# Side-chain swaps in a minibinder against nucleoside 2-deoxyribosyltransferase

The target was a bacterial nucleoside 2-deoxyribosyltransferase, an enzyme that moves deoxyribose between nucleobases. The site was a mostly helical surface, with nonpolar side chains lying among polar and charged ones.

Target sequence: MKRVIYIAGPMTGIEHFNRPAFHAKAQELEKQGWIVINPATLPLGLRQEQYMDICLAMVRSADYVVMLDGWEQSTGANAEYALAISLGHTIYDESMRLLLPYQVQVIAA

Starting binder, 73 residues: MKKDLTVEEFIEFYKKYIDKPAYEGIKEFMKISNKKSKDFRVYLAAYIEAKVLGIKYTEKELRKKLEKIRKRI

Predicted starting complex, target first:
């Protein structure tokens, strides 16, 4: 039984591009038996359009997505969430609770 | 200021950006859209799916796609 999960979350504008948070979540999920697609393993220095193309392909390839805290303010994470919704992926919040569409209505701009 | 996009405004965005790189369209959509709008996620999902799958919807097909996504959200 293989479950493939993509980790989505904010990277731009955060210390170290938030890579420690992605790696920590990946290790947690791997310990639990997940096959993890972790975008923080991509090399630094790509253009934003290259990152976006690659990451959207990663989302398409996964069955599940986990949204790290703060994702609602991230351009890339919002795009990944939108694709996951359209493709019918199961989506979790960072605490691994199901993230239902009605819970995503962001109060802050 | 950010206002809720009408379906007509989204369709105009779609026509302009469907043939451009995904990142360019996503970045522009994020600038012109109200994230509090119920349709924000519906429009974004339709556009990104079309880009990722390589599909160019007609206006009629796009309207149908939007309704399908609304039922899922």
């Amino acid at each position: 039984m293989k479950r493939v999960i993509y980790i989505a979350g904010p990277m731009t504008g955060i210390e170290h591009f938030n890579r420690p948070a992605f790696h920590a979540k990946a290790q947690e999920l791997e310990k639990q038996g997940w096959i993890v697609i972790n975008p923080a393993t991509l090399p630094l220095g790509l253009r934003q359009e290259q990152y976006m193309d690659i990451c959207l392909a990663m989302v398409r390839s996964a069955d599940y997505v986990v949204m790290l805290d703060g994702w609602e303010q991230s351009t890339g994470a919002n795009a990944e969430y939108a694709l996951a919704i359209s493709l019918g992926h199961t989506i979790y919040d960072e605490s691994m609770r199901l993230l239902l569409p009605y819970q995503v209505q962001v109060i802050a701009a | 200021m950010k206002k809720d996009l009408t379906v007509e405004e989204f369709i105009e965005f779609y026509k302009k950006y469907i043939d451009k790189p995904a990142y360019e369209g996503i970045k522009e959509f994020m600038k012109i859209s109200n994230k509090k709008s119920k349709d924000f996620r519906v429009y974004l999902a339709a556009y990104i799916e079309a880009k990722v799958l390589g599909i160019k919807y007609t206006e009629k097909e796009l309207r149908k796609k939007l309704e399908k996504i609304r039922k899922r959200i």

All structures and effects on binding were computed, and none was checked by experiment. Each round was compared with the reference, meaning the best design up to that point, initially the starting binder.

## Round 1: Met30Ala

My read on Met30Ala was a predicted loss in affinity. On the binder's second helix, methionine had rested against target Thr75 and Asn78, whereas alanine reached only Thr75. New contacts from binder Lys35 and Phe40 did not rescue the variant.

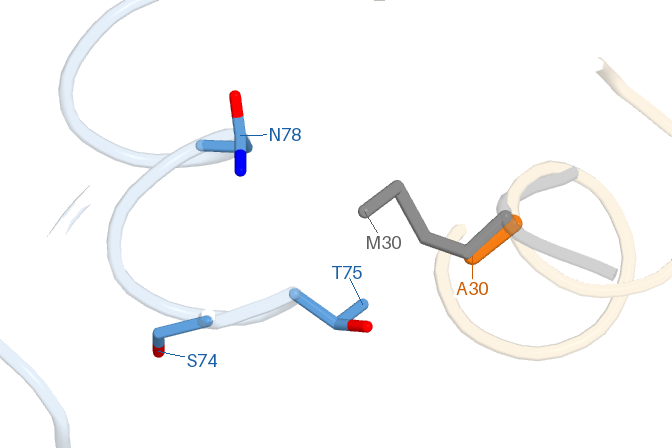
Met30Ala beside target Ser74, Thr75 and Asn78, with the old side chain gray, the new one orange and target residues blue. Throughout, dashed lines are the polar contacts of just the one model drawn; some don't hold up in repeat predictions, and the text doesn't count them.

## Round 2: Lys36Ser

Lys36Ser, when placed in the reference, shifted predicted binding very unfavorably. Neither residue at this loop position made a lasting target contact, yet the binder moved, and its Ile26 left target Met52 and Ala79. The effect was presumably indirect, perhaps through the loop's shape.

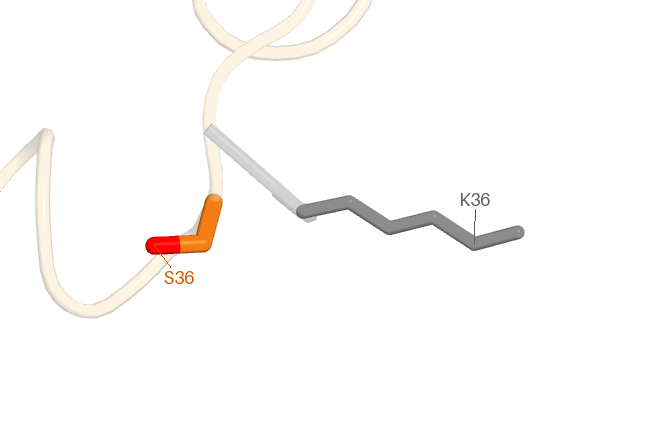
Lys36Ser, with the old binder laid onto the new pose and no target residue near enough to draw.

## Round 3: Arg41Val

In a word, the prediction for Arg41Val was better. Arginine, on the third helix, had lain against target Trp71 and Tyr81 and hydrogen-bonded to Asn78. Valine settled against target Tyr81 and Ala82, suggesting that a compact nonpolar group suited this patch more than a long charged one. The variant became the reference.

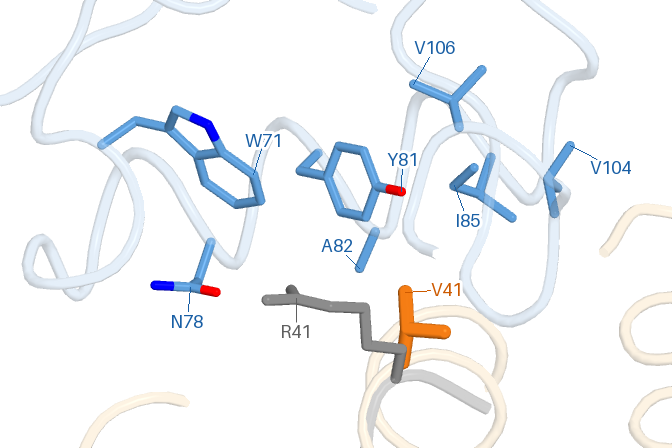
Arg41Val with target Trp71, Asn78, Tyr81, Ala82 and Ile85.

## Round 4: Leu44Thr

Per the model, Leu44Thr probably left recognition of the target intact. The third-helix leucine had covered target Asn78 and Ala82, while threonine only grazed Ala82. New contacts from the binder's second helix to target Ser74 and Thr75 may have compensated. The reference kept leucine.

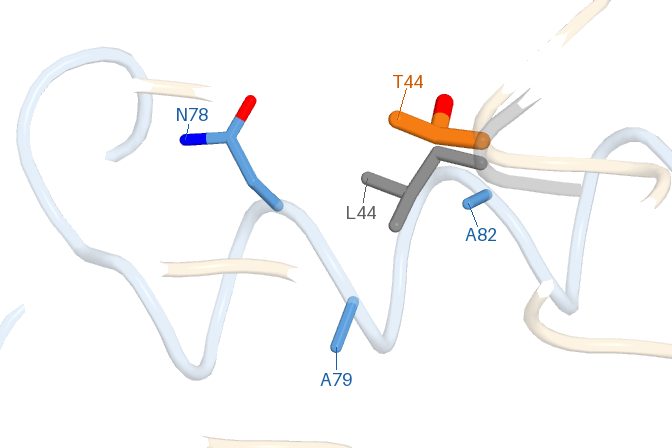
Leu44Thr facing target Asn78, Ala79 and Ala82.

## Round 5: Met30Ser

The Met30Ser variant led to parity in predicted affinity and was not adopted. Serine gave up target Asn78 and scarcely reached Thr75, while binder Phe40 picked up target Asn78. Phe40 had done the same with alanine here, so the contacts did not clearly explain why serine fared better.

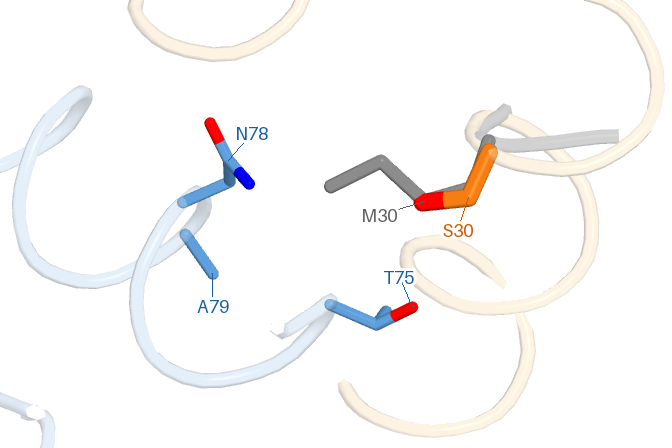
Met30Ser near target Thr75, Asn78 and Ala79.

## Round 6: Glu49Tyr

I read Glu49Tyr as a gain in predicted affinity. The third-helix glutamate had hydrogen-bonded to target Ser86. Tyrosine lay across both Ser86 and Leu87, and the backbone of binder Ala45 now bonded to that serine. An uncharged residue plausibly sat more comfortably beside the target's leucine. The swap was carried forward.

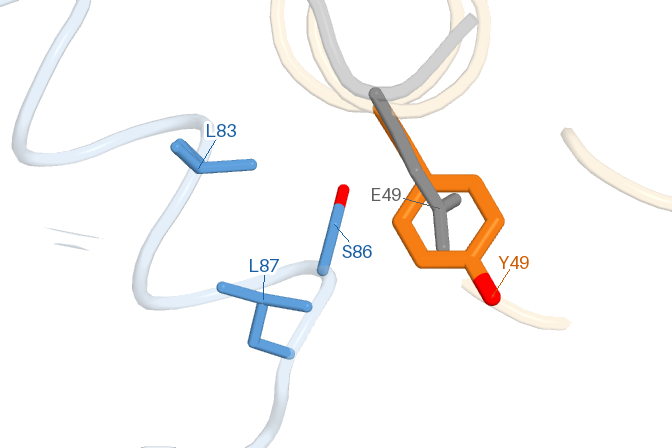
Glu49Tyr with target Leu83, Ser86 and Leu87.

## Round 7: Phe40Trp and Val41Glu

Introduced together into the reference, Phe40Trp and Val41Glu shifted modeled binding sharply for the worse. On the third helix, tryptophan engaged target Asn78 and Tyr81, where phenylalanine had only brushed Asn78. Glutamate lost valine's contact with target Ala82 but hydrogen-bonded to Tyr81 and the Tyr102 backbone. Binder Met30, Leu44 and Ile48 all lost contacts, which may have outweighed the additions.

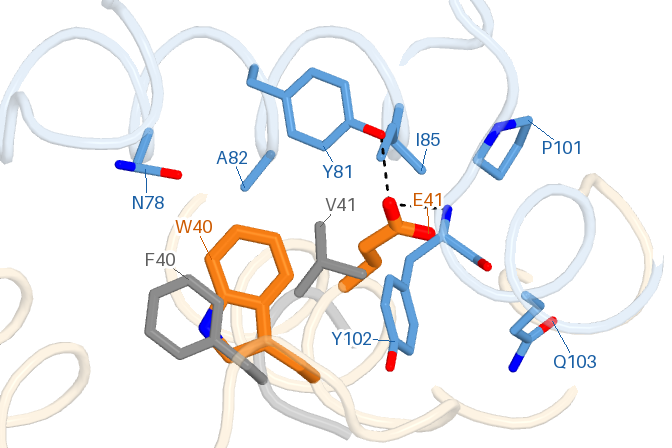
Phe40Trp and Val41Glu among target Asn78, Tyr81, Ile85, Pro101 and Tyr102.

## Round 8: Arg72Tyr

One word summed up the prediction for Arg72Tyr: worse. From the fourth helix, arginine had hydrogen-bonded to the backbone of target Ile85 and Ser86, whereas tyrosine found no stable partner. Arginine's flexible reach and hydrogen-bond donors probably suited those backbone carbonyls.

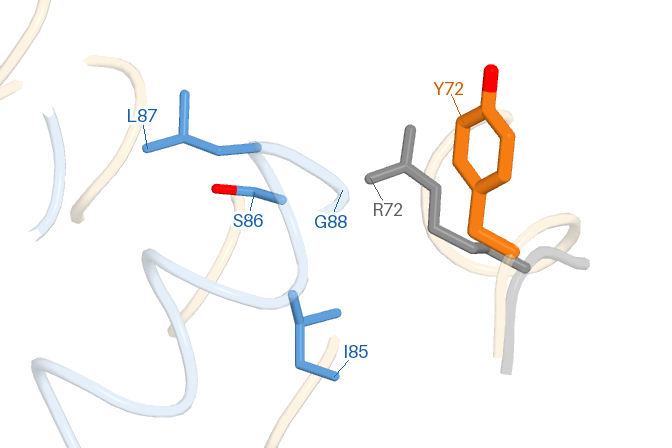
Arg72Tyr beside target Ile85, Ser86, Leu87 and Gly88.

## Round 9: Leu44Glu and Leu53Arg

According to the model, Leu44Glu with Leu53Arg probably impaired recognition severely. On the binder's third helix, Leu44 had met target Asn78 and Ala82, and Leu53 had met target Arg60. The variant could not be placed reliably, so its contacts were unknown. Burying an acid or pairing like charges could each have been costly.

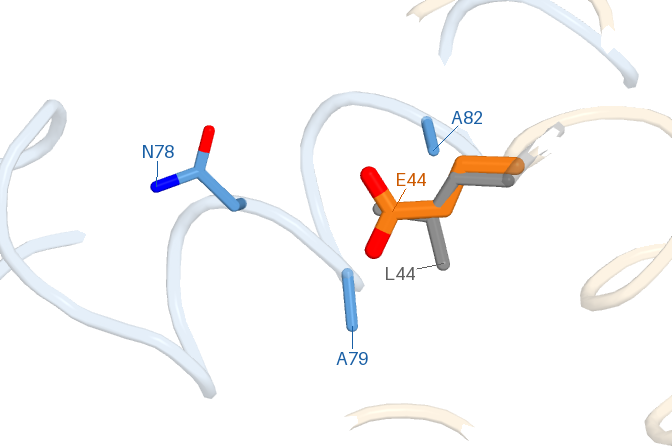
Leu44Glu with target Asn78, Ala79 and Ala82.

## Round 10: Phe40His and Leu44Phe

The variant with Phe40His and Leu44Phe came out level in predicted affinity, and the reference stood. Histidine lost the light touch on target Asn78, while the new phenylalanine kept leucine's partners and added target Ala79. A ring apparently fitted at position 44, although binder Ile48 came away from target Leu56.

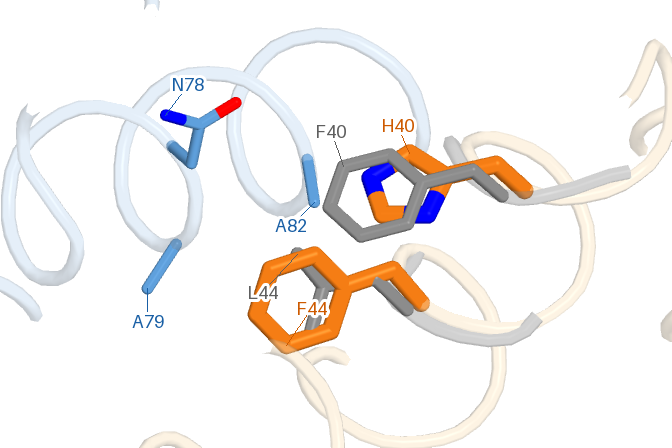
Phe40His and Leu44Phe near target Asn78, Ala79 and Ala82.

## Round 11: Ile48Phe and Val52Trp

My reading of Ile48Phe with Val52Trp was a large loss in predicted affinity. Both original third-helix residues had nestled against target Leu56 and Leu83, and with the aromatic pair no dependable pose emerged. The rings may have overfilled a close-fitting patch, though neither was tested alone.

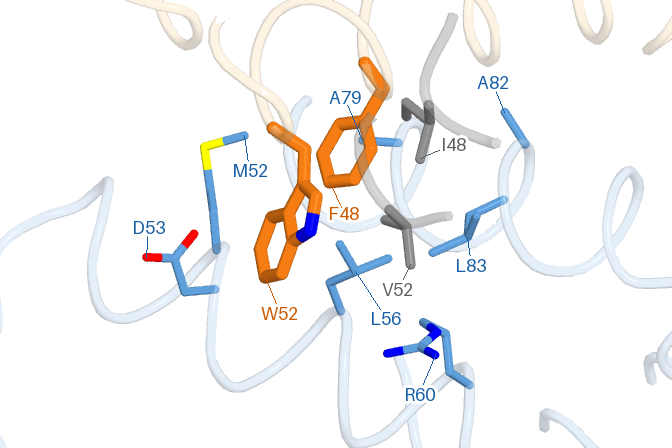
Ile48Phe and Val52Trp with target Leu56, Arg60, Ala79 and Leu83.

## Round 12: Leu53Asp

Placing Leu53Asp in the reference moved computed binding strongly in the unfavorable direction. Aspartate replaced leucine's packing against target Arg60 with a salt bridge, and binder Arg72 lost its bond to target Ile85. The ion pair perhaps failed to repay the cost of stripping water from the charges.

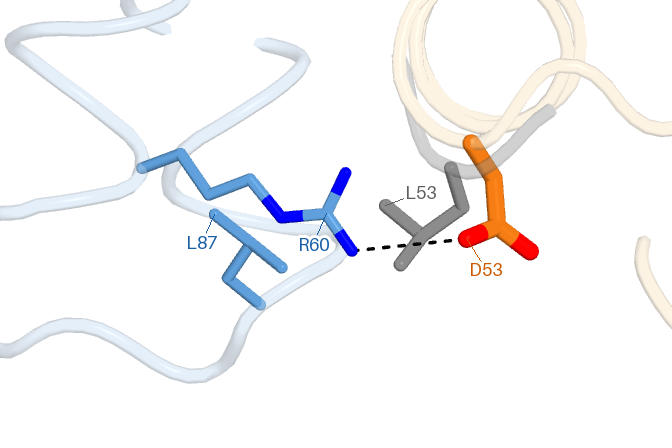
Leu53Asp beside target Arg60 and Leu87.

## Round 13: Leu53Tyr

Put in a word, the prediction for Leu53Tyr was neutral. Tyrosine preserved the packing against target Arg60 and added Leu87, while binder Leu44 and Ala45 lost contacts. Position 53 seemed to accept sizeable uncharged side chains, and leucine stayed.

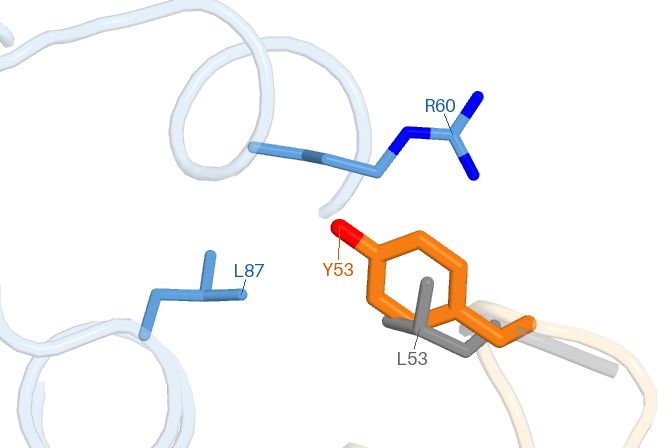
Leu53Tyr beside target Arg60 and Leu87.

## Round 14: Tyr23Gln and Arg72Gln

Per the model, Tyr23Gln with Arg72Gln probably impaired recognition greatly. The second-helix tyrosine had spanned target Gln48, Glu49 and Met52, but glutamine kept only Glu49. At binder position 72, the hydrogen bonds gave way to faint contact, and the pose shifted. Loosening both edges of the interface may have let the binder slide.

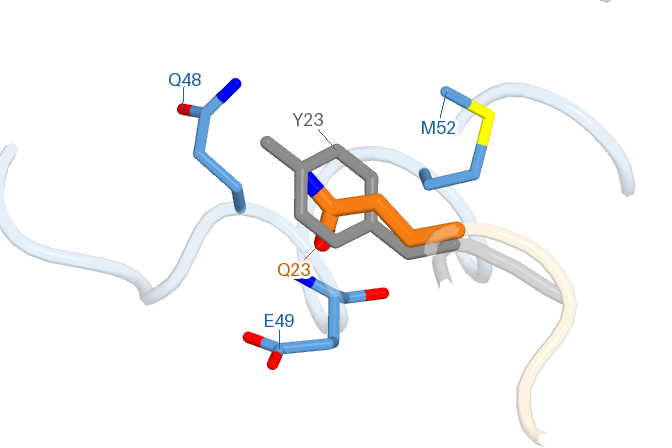
Tyr23Gln facing target Gln48, Glu49 and Met52.

## Round 15: Ala45Gly and Ile48Val

The variant with Ala45Gly and Ile48Val yielded a predicted affinity gain and became the reference. Glycine only skimmed target Ala82, where alanine had packed, and valine kept target Leu56 and Leu83 but released Ala79. Along the same helix, binder Val41, Leu44 and Tyr49 gained target Ile85, Ala79 and Leu83, respectively. Smaller side chains may have let the helix seat closer, but neither swap could be credited alone.

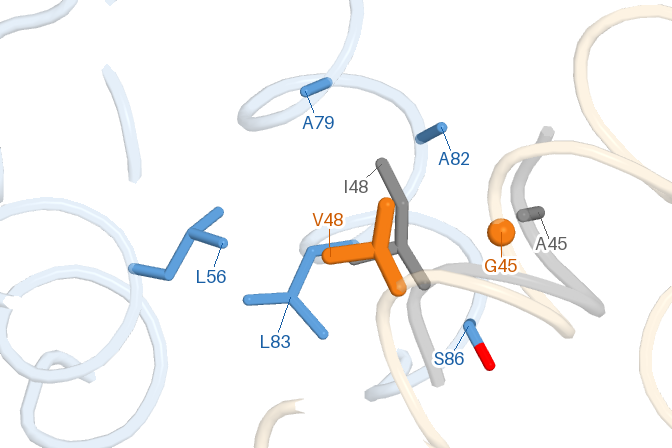
Ala45Gly and Ile48Val with target Leu56, Ala79, Ala82, Leu83 and Ser86.

## Round 16: Tyr49Ser

My read on Tyr49Ser was no real difference in predicted affinity, so tyrosine remained. Serine traded the ring's packing across target Leu83, Ser86 and Leu87 for a hydrogen bond to Ser86. This hinted that the gain in round 6 owed more to removing glutamate than to adding a ring.

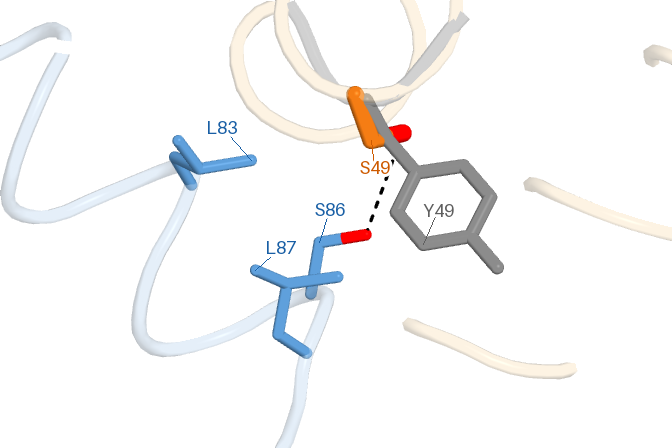
Tyr49Ser near target Leu83, Ser86 and Leu87.

## Round 17: Lys65Leu and Lys71Leu

Lys65Leu and Lys71Leu, when placed in the reference, left predicted binding about where it was and were not kept. On the fourth helix, position 65 lost its hydrogen bond to target Ser86, and position 71 had no lasting contact either way. The backbone of binder Gly45 bonded to that serine instead, possibly compensating.

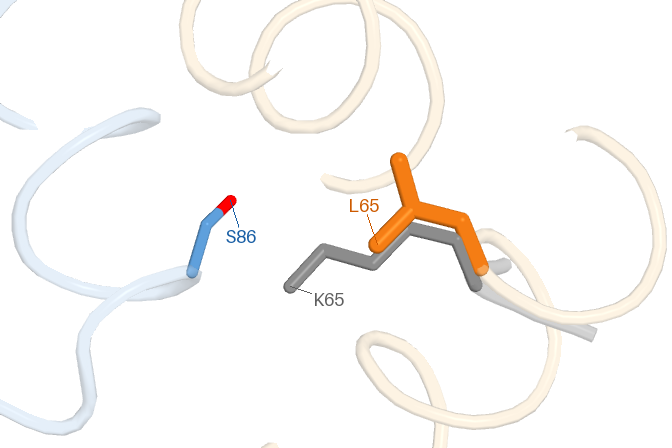
Lys65Leu with target Ser86.

## Round 18: Lys38Leu

The one-word forecast for Lys38Leu was neutral. The loop lysine had leaned on target Tyr102 and bonded to it through its own backbone, whereas leucine met target Gln105. The exchange appeared even, and lysine was retained.

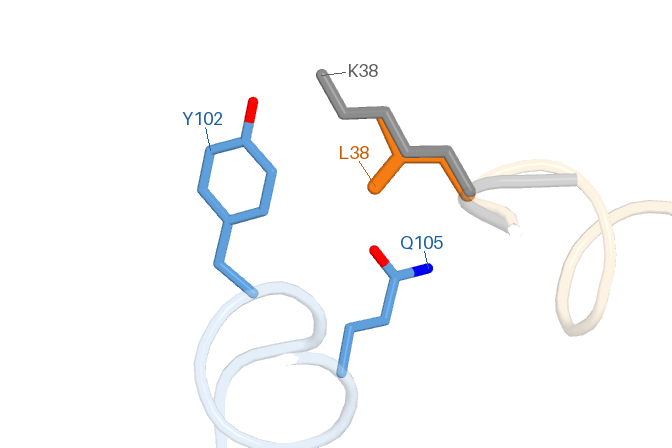
Lys38Leu near target Tyr102 and Gln105.

## Round 19: Phe40Thr and Val41Arg

By the model's account, Phe40Thr with Val41Arg probably impaired recognition. Threonine lost the slight contact with target Asn78, and arginine kept target Tyr81 but gave up Ala82 and Ile85. This agreed with the preference for valine in round 3, although threonine may have contributed.

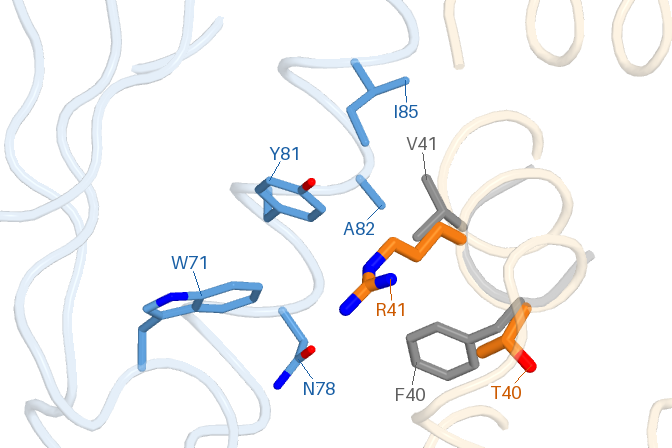
Phe40Thr and Val41Arg among target Trp71, Asn78, Tyr81, Ala82 and Ile85.

## The final design: Arg41Val, Ala45Gly, Ile48Val and Glu49Tyr

The design from round 15 was the best overall, ranking far above the start in predicted binding.

Final sequence: MKKDLTVEEFIEFYKKYIDKPAYEGIKEFMKISNKKSKDFVVYLGAYVYAKVLGIKYTEKELRKKLEKIRKRI

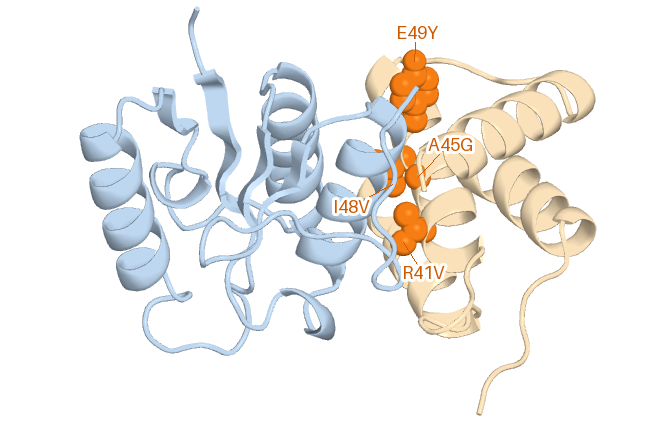
The final complex, with the target pale blue, the binder pale orange and side chains that differ from the start as orange spheres.

## What the target wanted from a binder

The predictions favored a largely nonpolar third helix laid against target Leu56, Tyr81, Ala82 and Leu83. On the binder, that meant valine at 41, the small glycine and valine pair at 45 and 48, and a retained valine at 52. Other positions accepted a choice of uncharged residues: leucine or threonine at 44, tyrosine or serine at 49, and leucine or tyrosine at 53. Around this core, binder Tyr23 and Ile26 covered target Met52, and binder Arg72 bonded to the backbone of target Ser86.

The predictions disfavored arginine at binder position 41, acids at 49 and 53, alanine at 30 and tyrosine at 72. Paired aromatics at 48 and 52 fared very poorly, as did paired charges at 44 and 53 and paired glutamines at 23 and 72. The models also favored keeping binder Lys36, even though it had no lasting contact with the target.